The target is an HTH luxR-type domain-containing protein from Ralstonia.

Target sequence: MAWPHHPMLTTRQQDILRETAYGKSNAEIAQALNISVETVKTHVRQILMRLEARNRTQLAAMYQQALHHQGRWQ

Starting nanobody (VHH) sequence: EVQLVESGGGLVQPGGSLTLSCAASGFTFSNYALAWYRQAPGKKRELVAFIERTGTPNYMDSVKGRFTISRDNAKNSVYLQMNSLRAEDTAVYYCAADSVRTFSTSWGQGTLVTVSS

Here is the predicted structure of the unmutated complex.
Amino acid sequence: MAWPHHPMLTTRQQDILRETAYGKSNAEIAQALNISVETVKTHVRQILMRLEARNRTQLAAMYQQALHHQGRWQ
Amino acid sequence: EVQLVESGGGLVQPGGSLTLSCAASGFTFSNYALAWYRQAPGKKRELVAFIERTGTPNYMDSVKGRFTISRDNAKNSVYLQMNSLRAEDTAVYYCAADSVRTFSTSWGQGTLVTVSS
């Protein structure tokens, strides 16, 4: 399945967004991507800022909407 | 330690109703967004509905008009009223609390909802 890529996110940030949208913890993401938990937190903060999301739950909602619209961000 | 405990799951016929409850402890409940997610067998966990700390509810399209999320800050609880249930609503339902400070989500252990004749 092709995952939506948001034009304002780096490739690494797109990977992190996908994992957060599926409910992965920061520790799980850190392990999967072989990076520190603090690096994951920094990326999540930047993703929230770049997408103007108030919280991770809004990120999950945005990601699910993009999947529903065949990978188009609304 | 943040703790979330779901309850209210069970077996229900199509068209039926259930209310899920989630009791929270170990944090200042009113400062968090609360959410319900679900995971059906063989599928990825998906968001169902969430409620902002202000009380503003939000729903995914698949449940709009059928589900209602609410919170009671005095009881440290979040609820999901599920009406007009369908077979595709069968899943383990999880309560989640979203911390903006740590950019992380705390999860309950889940409650099973089975919609079957």
């Amino acid at each position: 399945m092709a995952w939506p890529h948001h034009p304002m996110l780096t490739t690494r940030q797109q990977d992190i967004l996908r994992e957060t949208a599926y409910g992965k913890s920061n520790a799980e993401i850190a392990q999967a991507l072989n990076i520190s938990v603090e690096t994951v937190k920094t990326h999540v903060r930047q993703i929230l800022m770049r997408l103007e999301a108030r919280n991770r739950t809004q990120l999950a909602a945005m990601y699910q909407q993009a999947l529903h619209h065949q990978g188009r961000w609304q | 330690e943040v703790q979330l405990v779901e309850s209210g799951g069970g077996l229900v016929q199509p068209g039926g109703s259930l209310t899920l409850s989630c009791a929270a402890s170990g944090f200042t409940f009113s400062n968090y967004a609360l959410a319900w997610y679900r995971q059906a067998p063989g599928k990825k966990r998906e968001l169902v509905a969430f409620i902002e700390r202000t009380g503003t509810p939000n729903y995914m399209d698949s449940v709009k008009g059928r589900f209602t999320i609410s919170r009671d800050n005095a009881k440290n609880s979040v609820y999901l009223q599920m009406n007009s249930l369908r077979a595709e609503d069968t899943a383990v339902y999880y309560c989640a609390a979203d911390s903006v400070r740590t950019f992380s989500t705390s999860w309950g252990q889940g409650t099973l909802v089975t919609v079957s004749s």

All structures and binding effects described here are computed, not measured.

Introduced into the starting nanobody, our first reference, E52L/D98E produces a large loss in predicted binding. In the reference, Glu52 of CDR2 forms a salt bridge with target Arg54 and a hydrogen bond to target Asn55. Asp98 of CDR3 rests against target Asn55 and Arg56 and hydrogen-bonds to target Arg56 and Thr57. Leucine removes one charge, while glutamate extends the reach of the other. The variant cannot be placed reliably on the target, and this pair alone does not tell us which replacement is responsible.

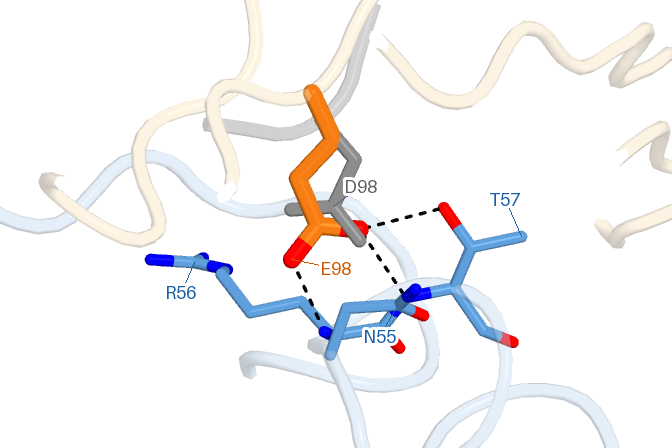
D98E beside target Asn55, Arg56 and Thr57, with the old side chain in gray, the new one in orange and target residues in blue. Throughout, dashed lines are the polar contacts of just the one model drawn; the text goes by what most predictions agree on, which may be fewer bonds.

Comparing F50P with the reference, the predicted advantage goes to the reference. Phe50 of CDR2 lies against Thr57, Gln58 and Ala61 on a target helix. With proline, no dependable binding mode emerges. Besides removing the aromatic ring, proline restricts the backbone and may distort the strand that carries it.

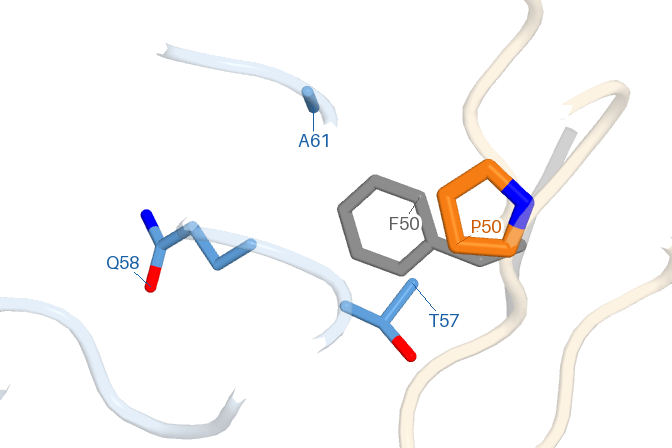
F50P beside target Thr57, Gln58 and Ala61.

The F50L variant is classified by the predictions as affinity-reducing. Leucine keeps the position hydrophobic, yet the model finds no clear fit for the complex. Its branched shape may sit poorly where the flat ring meets the target helix, so hydrophobicity alone seems a poor guide here.

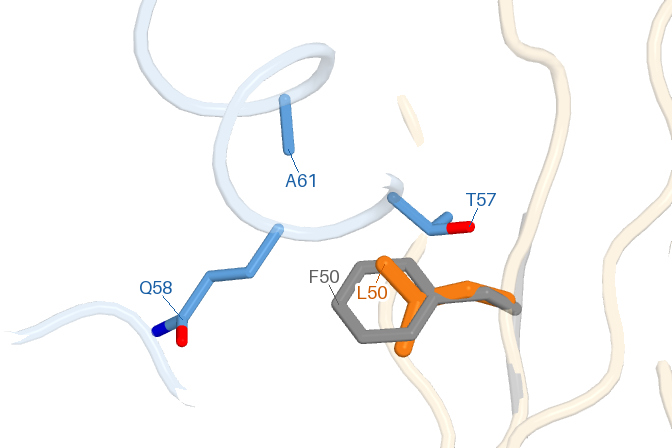
F50L with target Thr57, Gln58 and Ala61.

Placing E52H in the reference produces a large loss in computed binding. Histidine can form hydrogen bonds, but it lacks the negative charge that pairs binder Glu52 with target Arg54. Loss of that salt bridge is a likely cause, although the variant's position on the target is too uncertain to inspect.

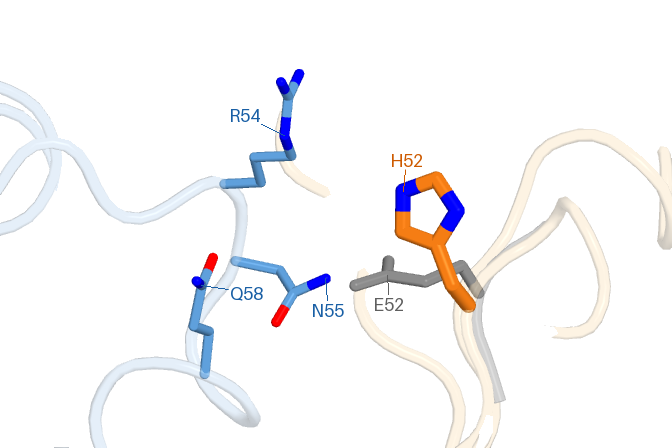
E52H near target Arg54, Asn55 and Gln58.

Between F103L and the reference, predicted binding favors the variant. Phe103 of CDR3 makes backbone hydrogen bonds with target Asn26 and Arg56, and its ring meets target Val44, Arg45 and Leu48. Leucine keeps both bonds and still leans on target Arg45. The smaller side chain may be easier to accommodate, but the contacts do not explain the gain. F103L is carried forward in the new reference.

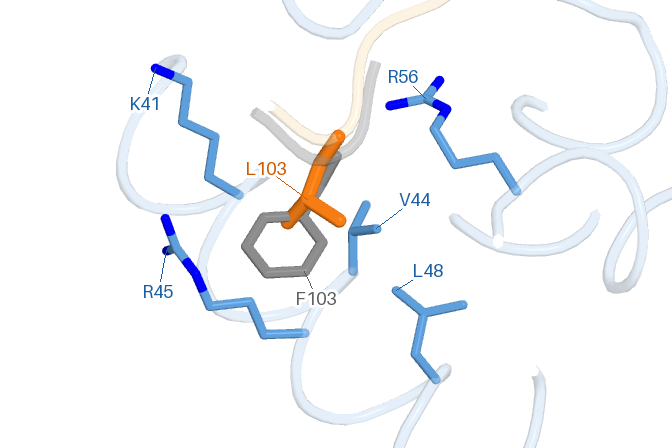
F103L among target Lys41, Val44, Arg45, Leu48 and Arg56.

The A33Q variant is predicted to be affinity-reducing. Ala33 of CDR1 only grazes target Asn55, whereas glutamine reaches it with a hydrogen bond. Meanwhile, binder Asp98 loses its packing against target Arg56. The longer side chain may disturb a more valuable interaction nearby, which is a reason to check the neighbors whenever a new bond appears.

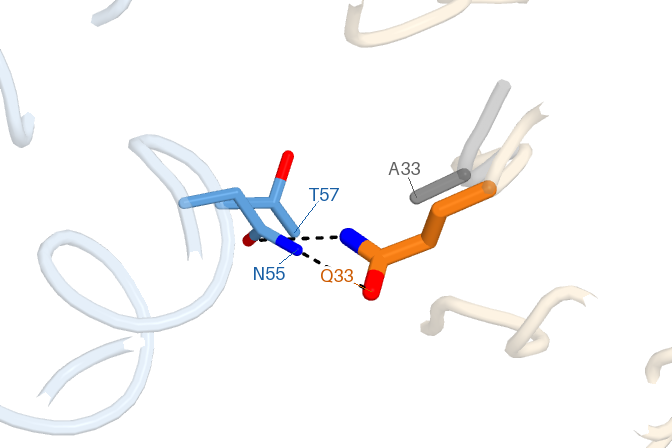
A33Q beside target Asn55 and Thr57.

Added to the reference, A35K produces a large drop in predicted binding. Ala35 of CDR1 makes only glancing contact with target Thr57, and the lysine variant yields no trustworthy complex. There is probably too little room for a long side chain here, and burying its charge would add a further cost.

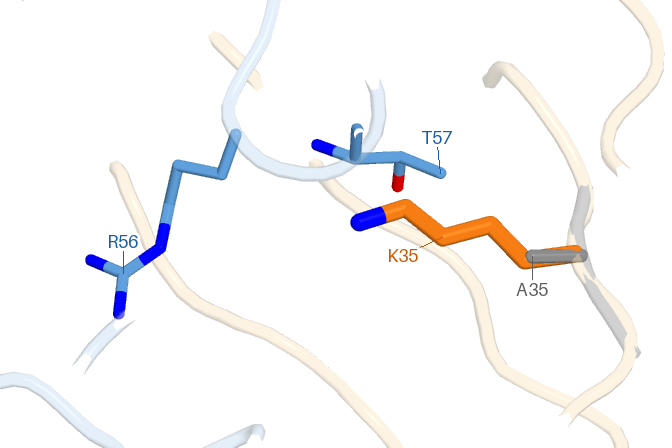
A35K, with the variant laid onto the earlier design's pose, near target Arg56 and Thr57.

For D98S versus the reference, the computed advantage lies heavily with the reference. Binder Asp98 hydrogen-bonds to the backbone of target Arg56 and Thr57 and to the Thr57 side chain. These residues begin a helix, where exposed backbone NH groups welcome a negative charge. Serine is shorter and neutral, so it probably cannot sustain this network, and its complex remains unresolved.

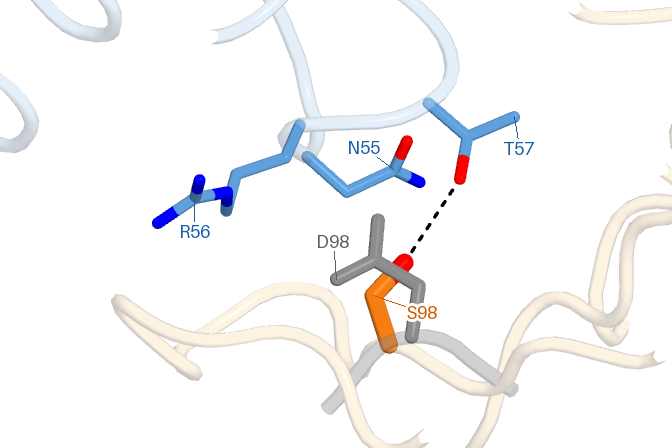
D98S beside target Asn55, Arg56 and Thr57.

The predictions class D98P as strongly affinity-reducing. Proline has no side-chain acceptor to take over the aspartate's bonds to target Arg56 and Thr57, and it may also reshape CDR3. No reliable arrangement is found. Together with serine, it suggests that the carboxylate matters at this position.

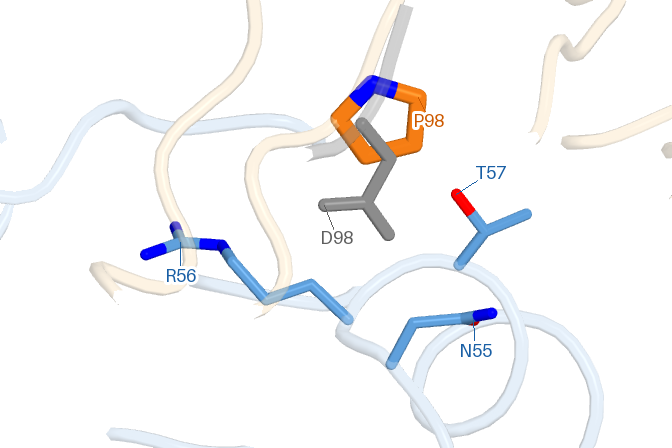
D98P, with the variant superposed on the earlier design's pose, near target Asn55, Arg56 and Thr57.

Introducing E52I produces a large loss in expected binding. Isoleucine can reproduce neither the salt bridge to target Arg54 nor the hydrogen bond to target Asn55, and the variant has no well-defined placement. As with histidine, the simplest reading is that this polar patch needs an acidic partner.

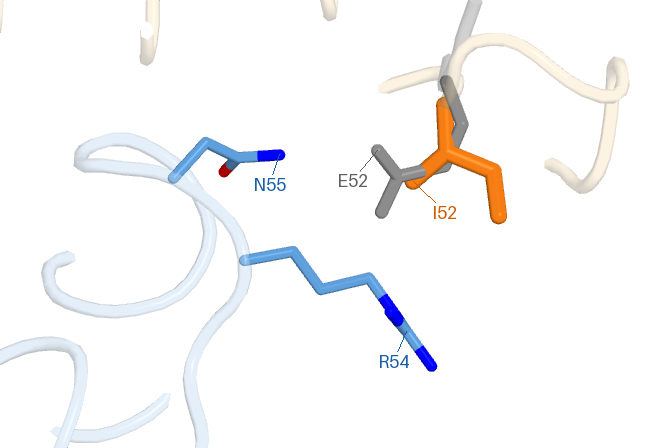
E52I beside target Arg54 and Asn55.

Set against the reference, T105D has the advantage in predicted binding. Thr105 of CDR3 scarcely reaches target Arg56. Aspartate settles against target Ser25, Asn26 and Arg56 and hydrogen-bonds to both the backbone and side chain of Asn26. The binder's framework residues Tyr37 and Arg45 also gain contact with target Gly23, although binder Leu103 loses its backbone bond to target Arg56. Better anchoring of this target loop, with a negative charge near an arginine, plausibly outweighs that loss. The reference now carries F103L/T105D.

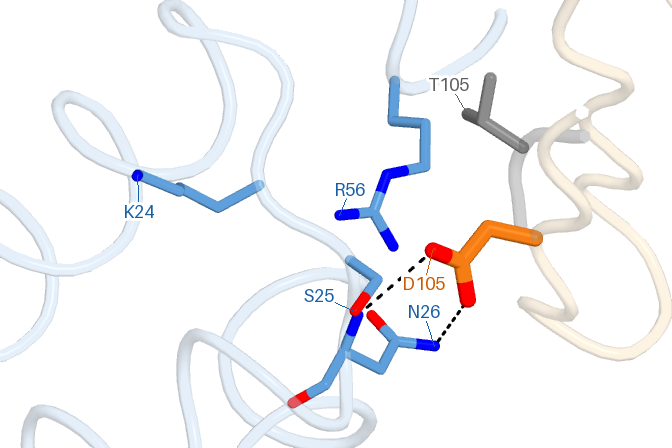
T105D among target Lys24, Ser25, Asn26 and Arg56.

The L103R variant is computed to be strongly affinity-reducing. In the current reference, binder Leu103 lies against target Lys41 and Arg45 and keeps its backbone bond to target Asn26. Arginine holds no lasting contact, perhaps because those basic residues repel it. Binder Asp98 gains packing against target Asn55, but the hydrogen bonds from binder Asp105 to target Asn26 and from binder Arg45 to target Gly23 disappear.

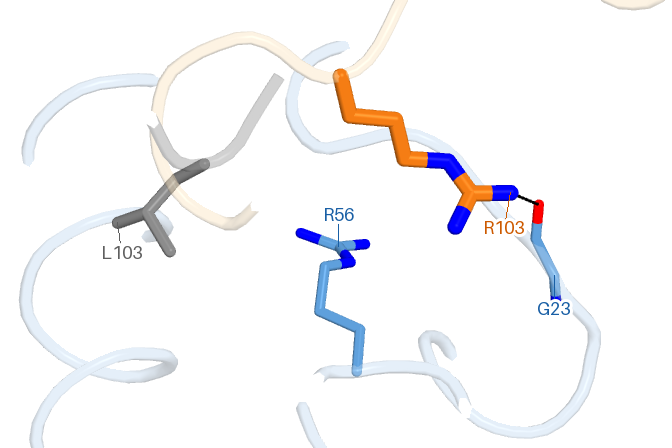
L103R, with the old binder laid onto the new pose, near target Gly23 and Arg56.

Made in the reference, F50G produces essentially no net change in predicted binding. The ring's contacts with target Thr57, Gln58 and Ala61 shrink to a faint touch on Thr57, and binder Asp98 loses its bond to that residue's backbone. In exchange, binder Ala35, Tyr37 and Trp107 meet target Thr57, Ala60 and Ser25, respectively. Glycine may allow a compensating shift that leucine and proline do not. The reference keeps Phe50.

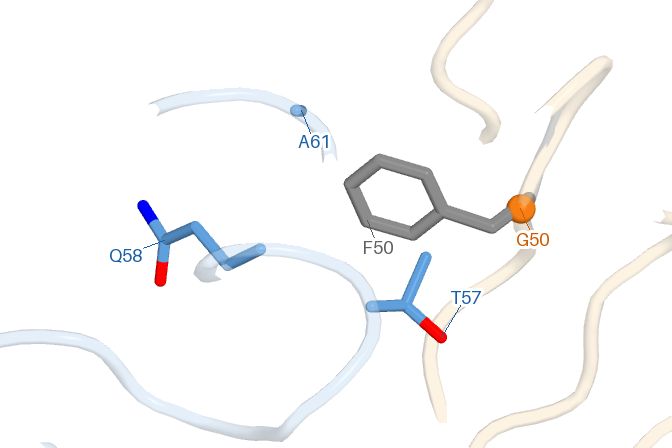
F50G beside target Thr57, Gln58 and Ala61.

When A33V/D98E is compared with the reference, the predicted advantage goes to the variant. Binder Val33 makes fuller contact with target Asn55 than alanine does. Binder Glu98 preserves the hydrogen bonds to target Arg56 and Thr57 while also resting against Asn55, and binder Ser104 gains a hydrogen bond to target Lys41. Neither replacement can be credited alone. Still, glutamate is evidently acceptable in this setting, which points to E52L as the likelier problem in E52L/D98E. Both A33V and D98E join the reference.

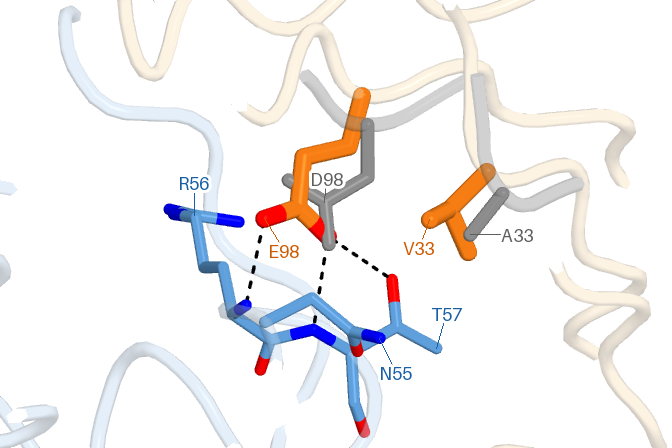
A33V/D98E beside target Asn55, Arg56 and Thr57.

The E98Y/S104R variant falls in the affinity-reducing class, according to the predictions. Binder Tyr98 still touches target Arg56 but makes none of the glutamate's hydrogen bonds. In the same CDR3 loop, Arg104 gives up the serine's bond to target Lys41 and merely brushes that residue and target Asn26. Both replacements remove polar interactions, so their shares of the loss cannot be separated.

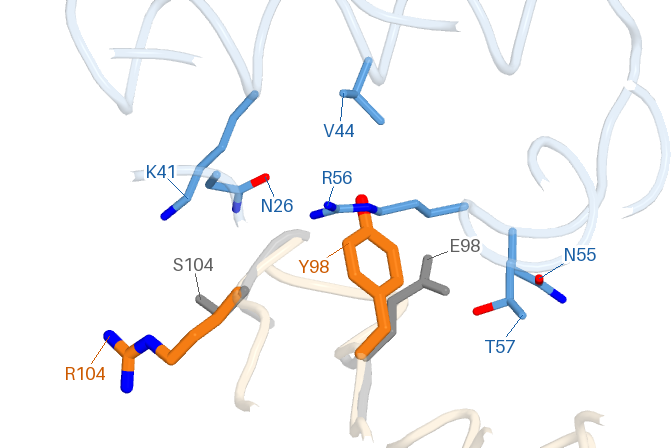
E98Y/S104R with target Asn26, Lys41, Val44, Asn55, Arg56 and Thr57.

Introduced into the reference, V33Y/E98D produces a loss in modelled binding. Binder Tyr33 maintains contact with target Asn55, but binder Asp98 lies against target Arg56 without hydrogen bonding. The binder also loses the bonds from its Glu52 to target Asn55 and its Ser104 to target Lys41, along with the contact of its Leu103 with target Val44. Because aspartate bonds well in earlier references, the bulky tyrosine may be displacing its neighbors, though this pair does not isolate that effect.

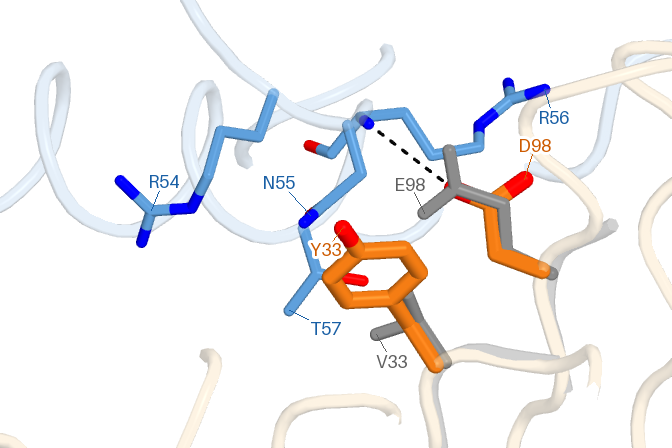
V33Y/E98D beside target Arg54, Asn55, Arg56 and Thr57.

The best design of the series is A33V/D98E/F103L/T105D. Its predicted binding is far better than that of the starting nanobody, and its interface is modelled with confidence.

Final sequence: EVQLVESGGGLVQPGGSLTLSCAASGFTFSNYVLAWYRQAPGKKRELVAFIERTGTPNYMDSVKGRFTISRDNAKNSVYLQMNSLRAEDTAVYYCAAESVRTLSDSWGQGTLVTVSS

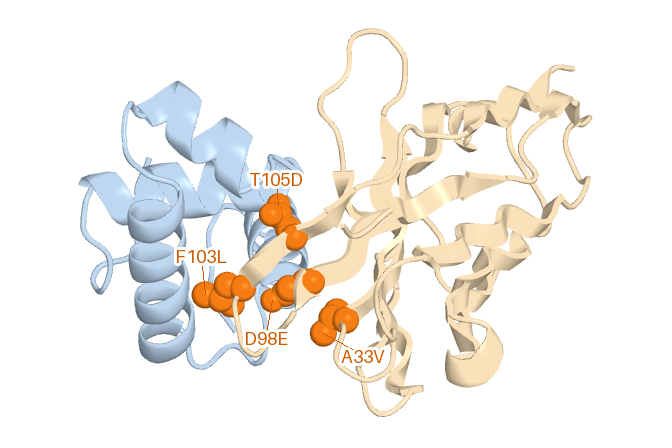
The whole final complex, with the target in pale blue, the binder in pale orange and the side chains that differ from the start as orange spheres.

For this target, the predictions favor acidic side chains around its Arg54 to Thr57 segment. Binder position 52 prefers glutamate, which pairs with target Arg54 and bonds to Asn55. Position 98 calls for a carboxylate at the start of the target helix, either aspartate or, alongside Val33, glutamate. At position 105, aspartate bonds to target Asn26 and, in the final complex, forms a salt bridge with target Arg56.

Around these anchors, the predictions favor modest hydrophobic side chains: Leu103 against target Lys41, Val44 and Arg45, and Val33, tested together with Glu98, against target Asn55. Binder Ser104 adds a bond to target Lys41, and position 50 accepts phenylalanine or glycine. The framework also contributes contacts, though no variant tests them. Its Leu47 and Met60 cover the target helix around Ala61 and Gln64, while its Tyr37, Lys44, Arg45 and Trp107 gather around target Tyr22 and Gly23.

The predictions argue against removing the negative charge at binder position 52 or 98, and against placing a long, positive side chain at 35 or 103. They also disfavor proline or leucine at 50, and glutamine, or probably anything bulkier, at 33.